# Side-chain preferences at a nanobody–toxin interface

The target was a toxin from Pseudomonadota: MPASKRLRISGPARTDLAAIGKYTEREWGADQKRKYLDCIRQCLKSLAQNPALGMHRDDIDQGLKSHPVERHMIFYRESVNEIVIVRILHQSMDVEVNGARS

The starting binder was a nanobody: QVQLVESGGGSVQAGGSLRLSCAASGTVSSIKELGWFRQAPGKEREGVAALGTEYGTTYYADSVKGRFTVSLDNAKNTVYLQMNSLKPEDTALYYCAALERVTLRLFDPDAYKYWGQGTQVTVSA

Folding the sequences together gives this model.
Amino acid sequence: MPASKRLRISGPARTDLAAIGKYTEREWGADQKRKYLDCIRQCLKSLAQNPALGMHRDDIDQGLKSHPVERHMIFYRESVNEIVIVRILHQSMDVEVNGARS
Amino acid sequence: QVQLVESGGGSVQAGGSLRLSCAASGTVSSIKELGWFRQAPGKEREGVAALGTEYGTTYYADSVKGRFTVSLDNAKNTVYLQMNSLKPEDTALYYCAALERVTLRLFDPDAYKYWGQGTQVTVSA
């Protein structure tokens, strides 16, 4: 029996998802929006079932993990009872590492 | 290389509105994240709103959602914070902040590199 953790989506991540949906619908229409968001949601579900799938990203923030989905990257944290989706960003975005990067 | 100057603060009765401005100068084309923060006496600085410059995406702390709106005027290099339905708990020194990279820590003051001097907002009952 696989152990699933509770999936929690942060406010910023919910905003990211909405923006992805609006952009996808504008560029490629409603059918592509539905397919793309379904793909992301399935990936989130898979991460709740197996949080170890992600790559460790302590270079960005301690305890952070990331996992790709299509052209986006899911950033999340794992705790004892849950995973929290922190952000869902396009892979082209240049994310600050170690906070003090100059 | 980036300078930020806030303005628009003042005193207002509860239920009122204010619009804060943050004028950016210097290498402004390099800015990827803009944020509004506030600090009440005796409290830690907290994030209020943020804007990603690449796609114009806006983010809000739960305490201000539906009341505050952040926007950017690229022609003037100025970010605004429209604050409606103000409450006494919104009383604070408000700061504009900027970063040359995307951050996952949108509301964490430690993630931001450039800071303004702040503008005071006081909301009376």

The site combined a helical face of the toxin (P12, T15, D16, A19), strand residues including F75, R87 and H90, and loops around I60–L64 and S92–V97. In the starting binder, CDR2 placed Y59 against the helix and Y55 against target M93. CDR3 ran alongside target D94–E96 and set L104 into a largely hydrophobic patch formed by target I60, L64, F75, R87 and V95.

Both chains are numbered sequentially, without an antibody numbering scheme. All structures and binding changes were computed predictions, not measurements. Each mutant was compared with the working design, the best sequence up to that point.

## CDR2 and the rim of the interface

For T to V at binder position 58, the prediction was improved binding. Both side chains only grazed target T15, so direct contacts did not explain the gain. Binder K65 was no longer close to target R14, which may have eased repulsion between their positive charges. V58 entered the working design.

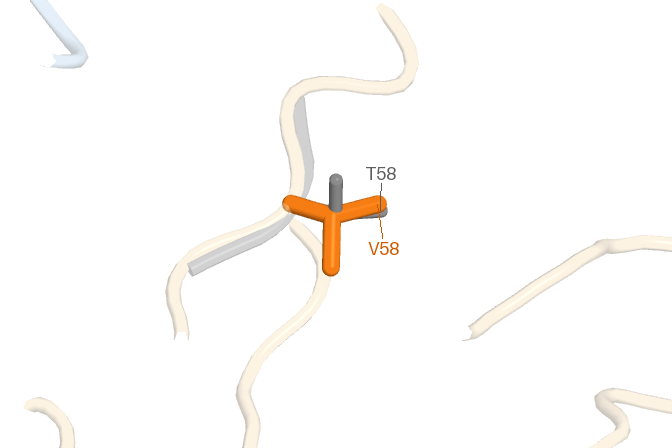
T to V at position 58, with the old side chain gray and the new one orange; target residues, blue in other close-ups, are too distant to appear. These views use one predicted model apiece and draw its polar contacts as dashes; the discussion ignores those that don't recur across predictions.

Our model estimated that E to P at position 54 greatly diminished binding. Proline packed against target M93, which glutamate had only brushed, and binder T57 met target A19, but binder Y55 lost its hold on M93. Proline's rigid backbone may have reshaped CDR2, and the replacement was dropped.

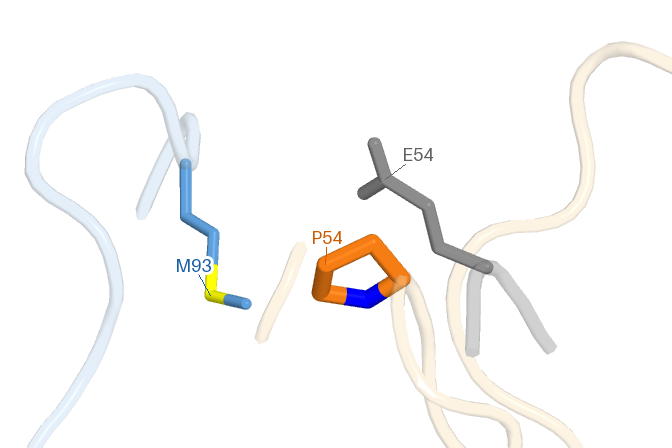
E to P at position 54, beside target M93.

A to D at position 111 probably left the binder holding less tightly, according to the prediction. Alanine had no stable contact, whereas aspartate grazed target G99. Binder R105 gained a salt bridge to target D61 while V102 lost its packing on target V95, suggesting an unfavorable shift in CDR3. A111 was retained.

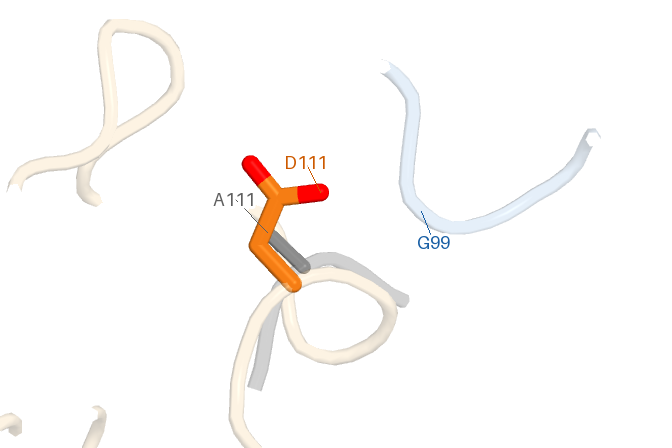
A to D at position 111, beside target G99.

## The helical face and the hydrophobic patch

The binder with Y to R at position 59 was expected to bind far less avidly than the working design. Tyrosine had packed against target P12, T15, D16 and R87 and hydrogen-bonded to D16 and R87. The mutant could not be placed reliably, so repulsion from R87 remained only a possible explanation.

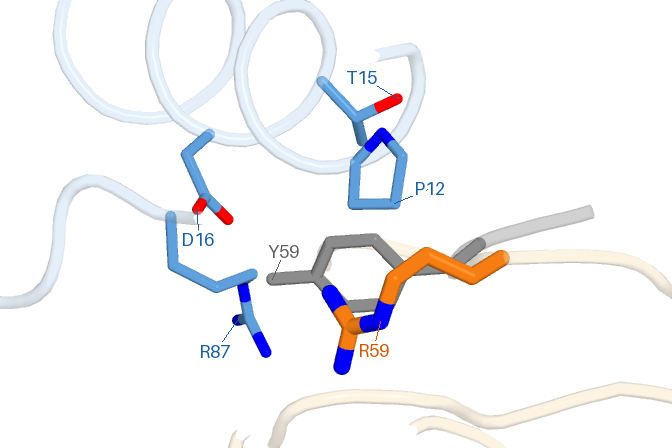
Y to R at position 59, with target P12, T15, D16 and R87.

Under Y to G at position 59, the modelled interface became much weaker. The binding geometry was again uncertain, but glycine could supply neither the ring that had covered the helix nor the hydroxyl that had reached target D16 and R87. Y59 stayed.

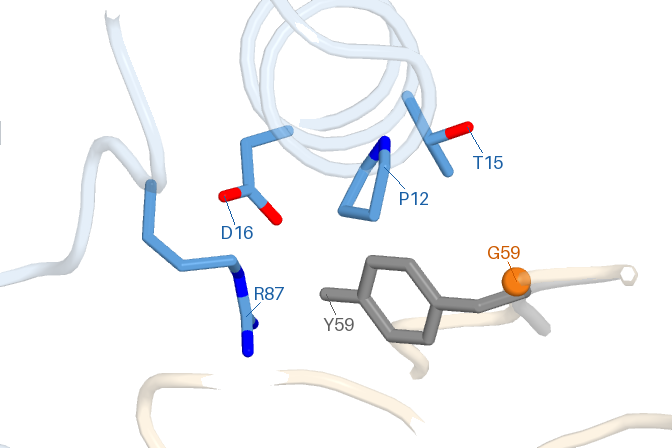
Y to G at position 59, laid onto the earlier design's pose, with target P12, T15, D16 and R87.

When L to M at position 104 and L to S at position 106 were introduced together, predicted binding declined sharply. Binder L104 had occupied the hydrophobic patch, and L106 had rested on target P12 and R87. Lost nonpolar packing was a plausible cause, but no dependable structure emerged and neither replacement could be blamed alone. Both were discarded.

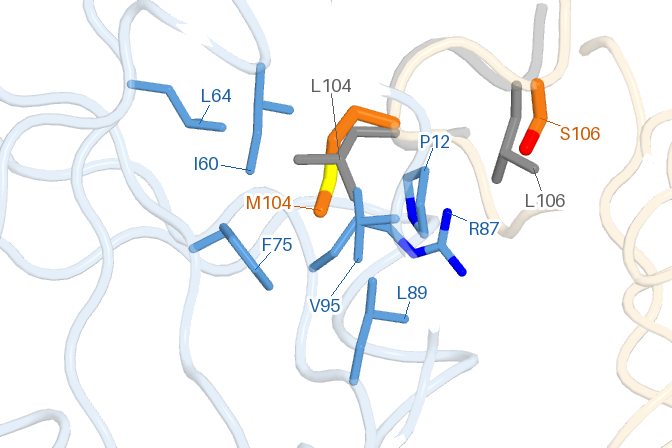
L to M at position 104 and L to S at position 106, with target P12, I60, L64, F75, R87, L89 and V95.

For Y to F at position 59, the prediction was greatly weakened binding. Phenylalanine still packed against target P12 and T15, but lost both packing and hydrogen bonding with D16 and R87. Because only the hydroxyl had been removed, this mutant implied that an aromatic ring was insufficient without a polar tip to engage those charged residues.

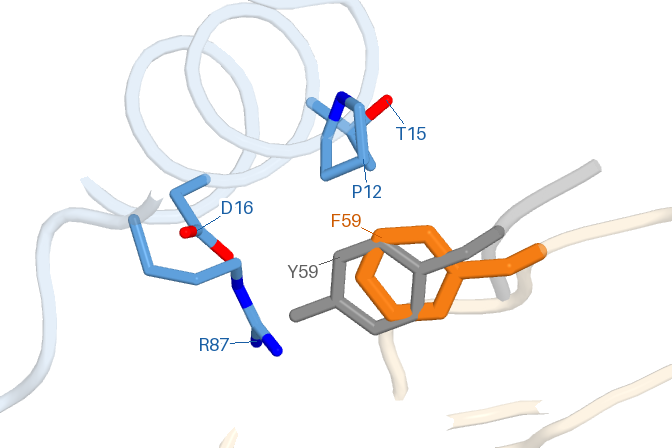
Y to F at position 59, with target P12, T15, D16 and R87.

## The M93 loop and CDR3

Our model estimated that V to Y at position 102 diminished binding. Tyrosine preserved the backbone hydrogen bonds to target D94 and E96 and the packing on M93 and V95, and added packing on D94. These contacts did not account for the decline, and valine was kept.

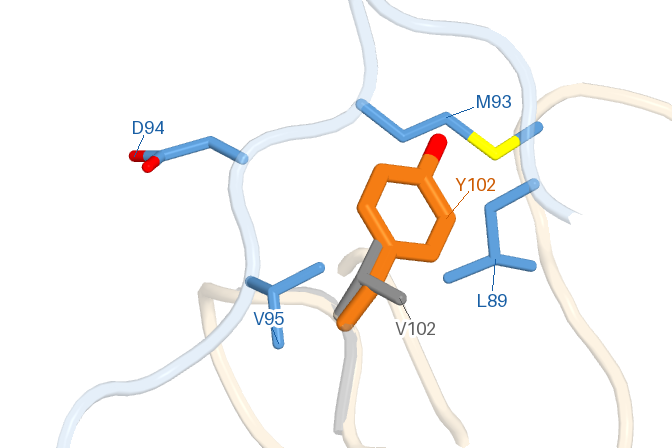
V to Y at position 102, with target L89, M93, D94 and V95.

G to L at position 52 probably tightened binding, as modelled. Glycine had made no lasting contact, whereas leucine packed against target M93, a good nonpolar partner and a likely source of the gain. Elsewhere, binder R101 gained packing on target D94, while V102, L104 and L106 lost packing on target V95, L64 and R87, respectively. L52 joined the working design.

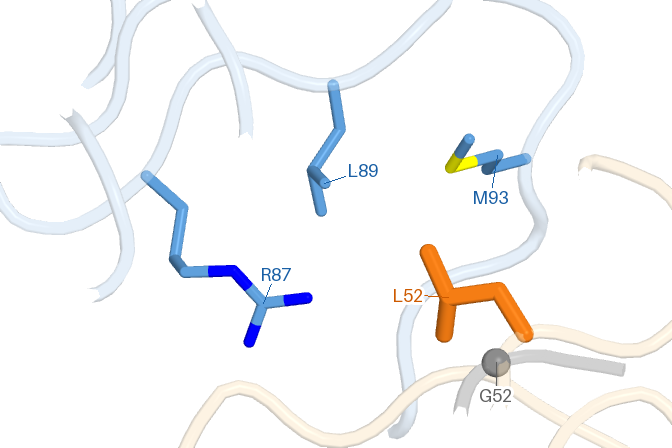
G to L at position 52, with target R87, L89 and M93.

The binder with L to W at position 106 was expected to bind much less avidly. Both residues packed against target P12, so the contacts offered no explanation, although the indole may have been too bulky for this space. Leucine remained.

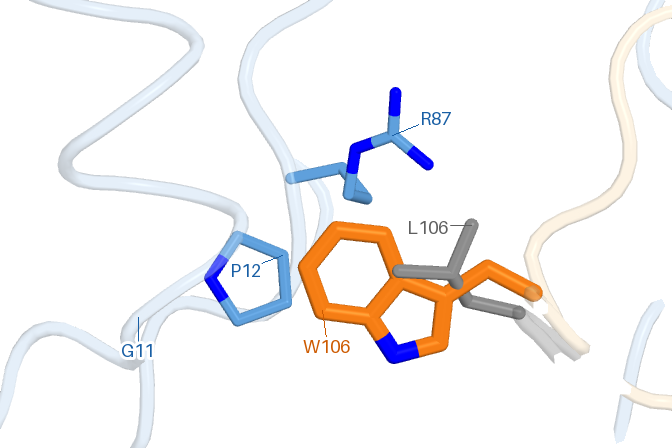
L to W at position 106, with target G11, P12 and R87.

Under Y to W at position 55 and L to T at position 104, the computed interface became stronger. Tryptophan kept the packing that tyrosine by then made on target H90 and M93, but lost its hydrogen bond to S92. Threonine kept target I60 and F75, gained L64 and gave up R87 and V95, while binder R105 settled against target D61. A broader ring or a more compact fit in the patch could have helped, but their effects were not separable. Both were carried forward.

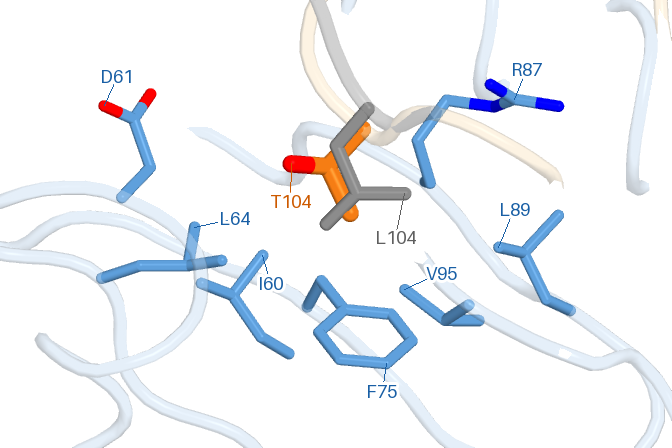
L to T at position 104, with target I60, D61, L64, F75, R87, L89 and V95.

## The surroundings of R87 and the D94–E96 backbone

When Y to S at position 59 was introduced, predicted binding fell steeply. Serine hydrogen-bonded to target T15 but reproduced neither tyrosine's packing nor its bonds to D16 and R87. Binder E33 formed a salt bridge with R87, T104 and L106 packed against that arginine, and W55 lost target H90. A hydroxyl apparently needed the ring's reach and surface, and Y59 was retained.

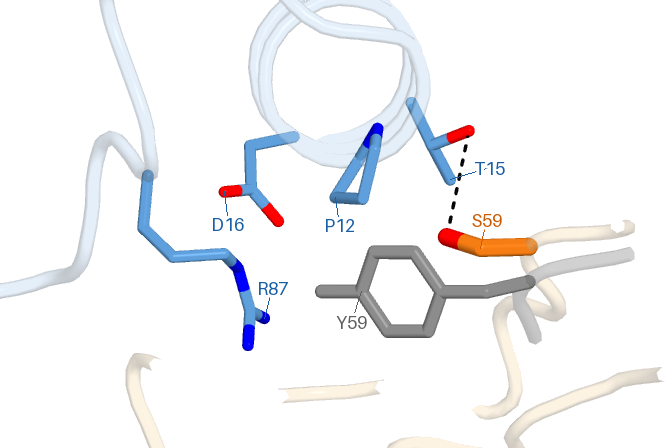
Y to S at position 59, with target P12, T15, D16 and R87.

For L to I at position 52 with Y to G at position 59, the prediction was much weaker binding. Without a reliable structure, the fate of the contact between position 52 and target M93 was unknown. Losing tyrosine's grip on the helix and R87 may have sufficed, given the earlier glycine mutant. Neither replacement was kept.

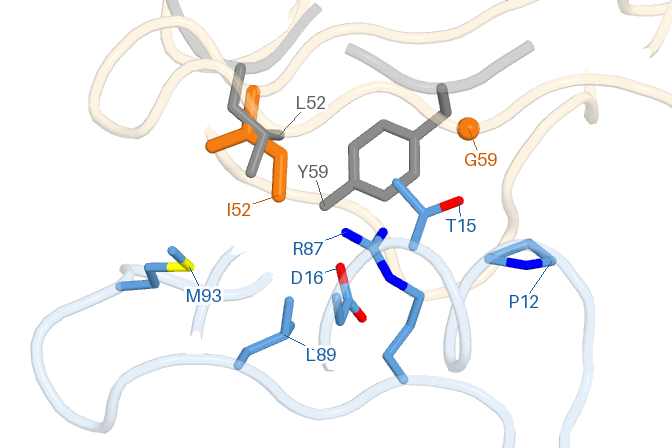
L to I at position 52 and Y to G at position 59, with target P12, T15, D16, R87, L89 and M93.

Our model estimated that V to I at position 102 with T to A at position 104 reduced binding. Isoleucine kept the backbone bonds and added packing on target M93. Where threonine had packed against target I60, L64 and F75, alanine only skimmed the patch. It may have been too small, although this discarded pair did not isolate that effect.

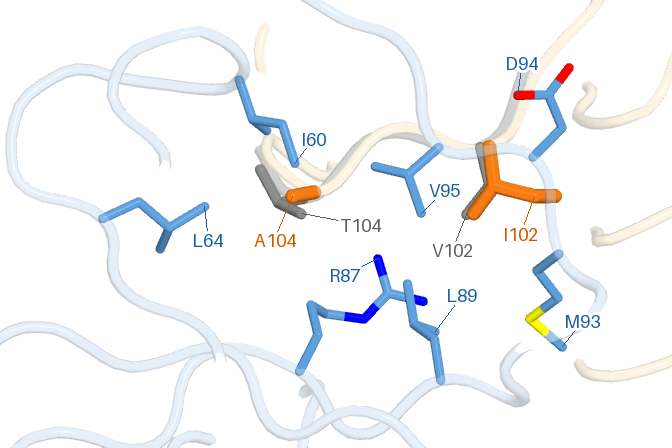
V to I at position 102 and T to A at position 104, with target I60, L64, R87, L89, M93, D94 and V95.

T to L at position 57 with L to Q at position 106 probably left binding far looser, as modelled. Threonine had grazed target T15 and A19, and L57 packed against A19. Glutamine, however, only brushed target P12 and R87, giving up leucine's packing on P12. A polar amide may have suited the proline ring poorly, but neither replacement was tested alone, and both were dropped.

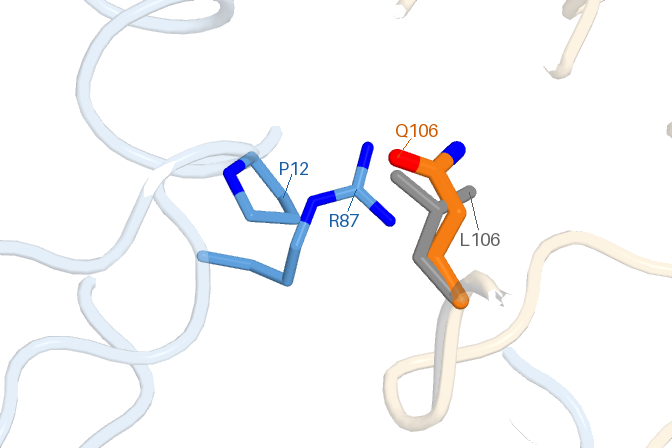
L to Q at position 106, with target P12 and R87.

The binder with V to S at position 102 was expected to bind less avidly. Serine retained the backbone bonds to target D94 and E96 and added packing on V95, leaving the loss unexplained by contacts. Valine, which was retained, may have supported an extended backbone better than serine while fitting more easily than tyrosine.

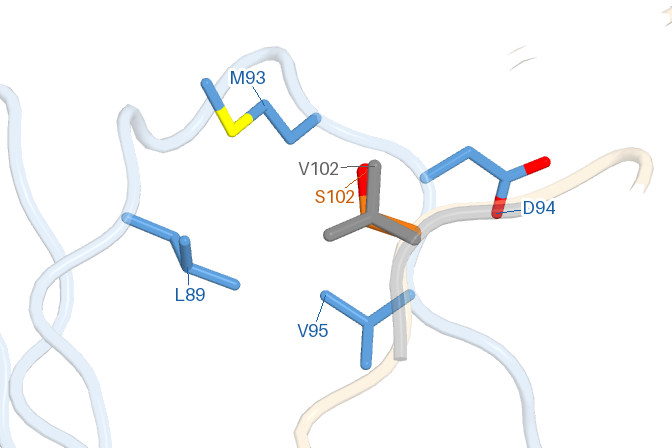
V to S at position 102, with target L89, M93, D94 and V95.

## The interface as a whole

The best design combined G to L at position 52, Y to W at position 55, T to V at position 58 and L to T at position 104. It was predicted to bind far better than the starting nanobody.

Its sequence was: QVQLVESGGGSVQAGGSLRLSCAASGTVSSIKELGWFRQAPGKEREGVAALLTEWGTVYYADSVKGRFTVSLDNAKNTVYLQMNSLKPEDTALYYCAALERVTTRLFDPDAYKYWGQGTQVTVSA

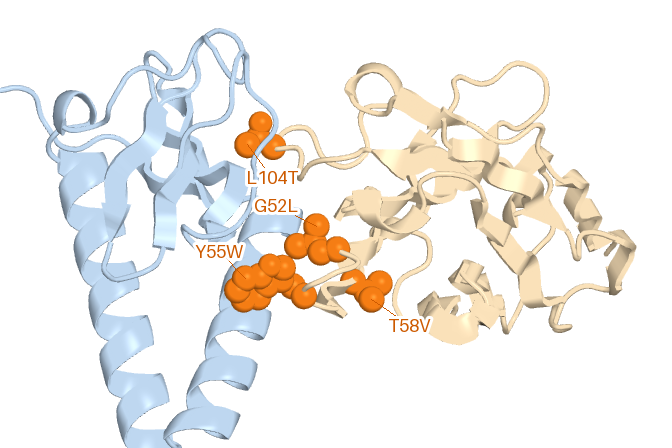
The whole final complex, with the target pale blue, the binder pale orange and side chains that differ from the start as orange spheres.

The predictions most clearly favored tyrosine at binder position 59, with its ring against the helix and its hydroxyl engaging target D16 and R87. Elsewhere in CDR2, they favored leucine at 52 and an aromatic residue at 55 around target M93, together with valine at 58.

In CDR3, the modelled interface rested on backbone hydrogen bonds from V102 to target D94 and E96 and from T103 to target R87, alongside a salt bridge from R101 to target D94. The preferred side chains were compact valine at 102, leucine at 106 against target P12 and, when paired with W55, threonine at 104 in the hydrophobic patch.

The predictions disfavored every tested replacement of Y59, as well as proline at 54, tyrosine or serine at 102, tryptophan at 106 and aspartate at 111. Paired replacements also argued, less firmly, against alanine at 104 and polar residues at 106.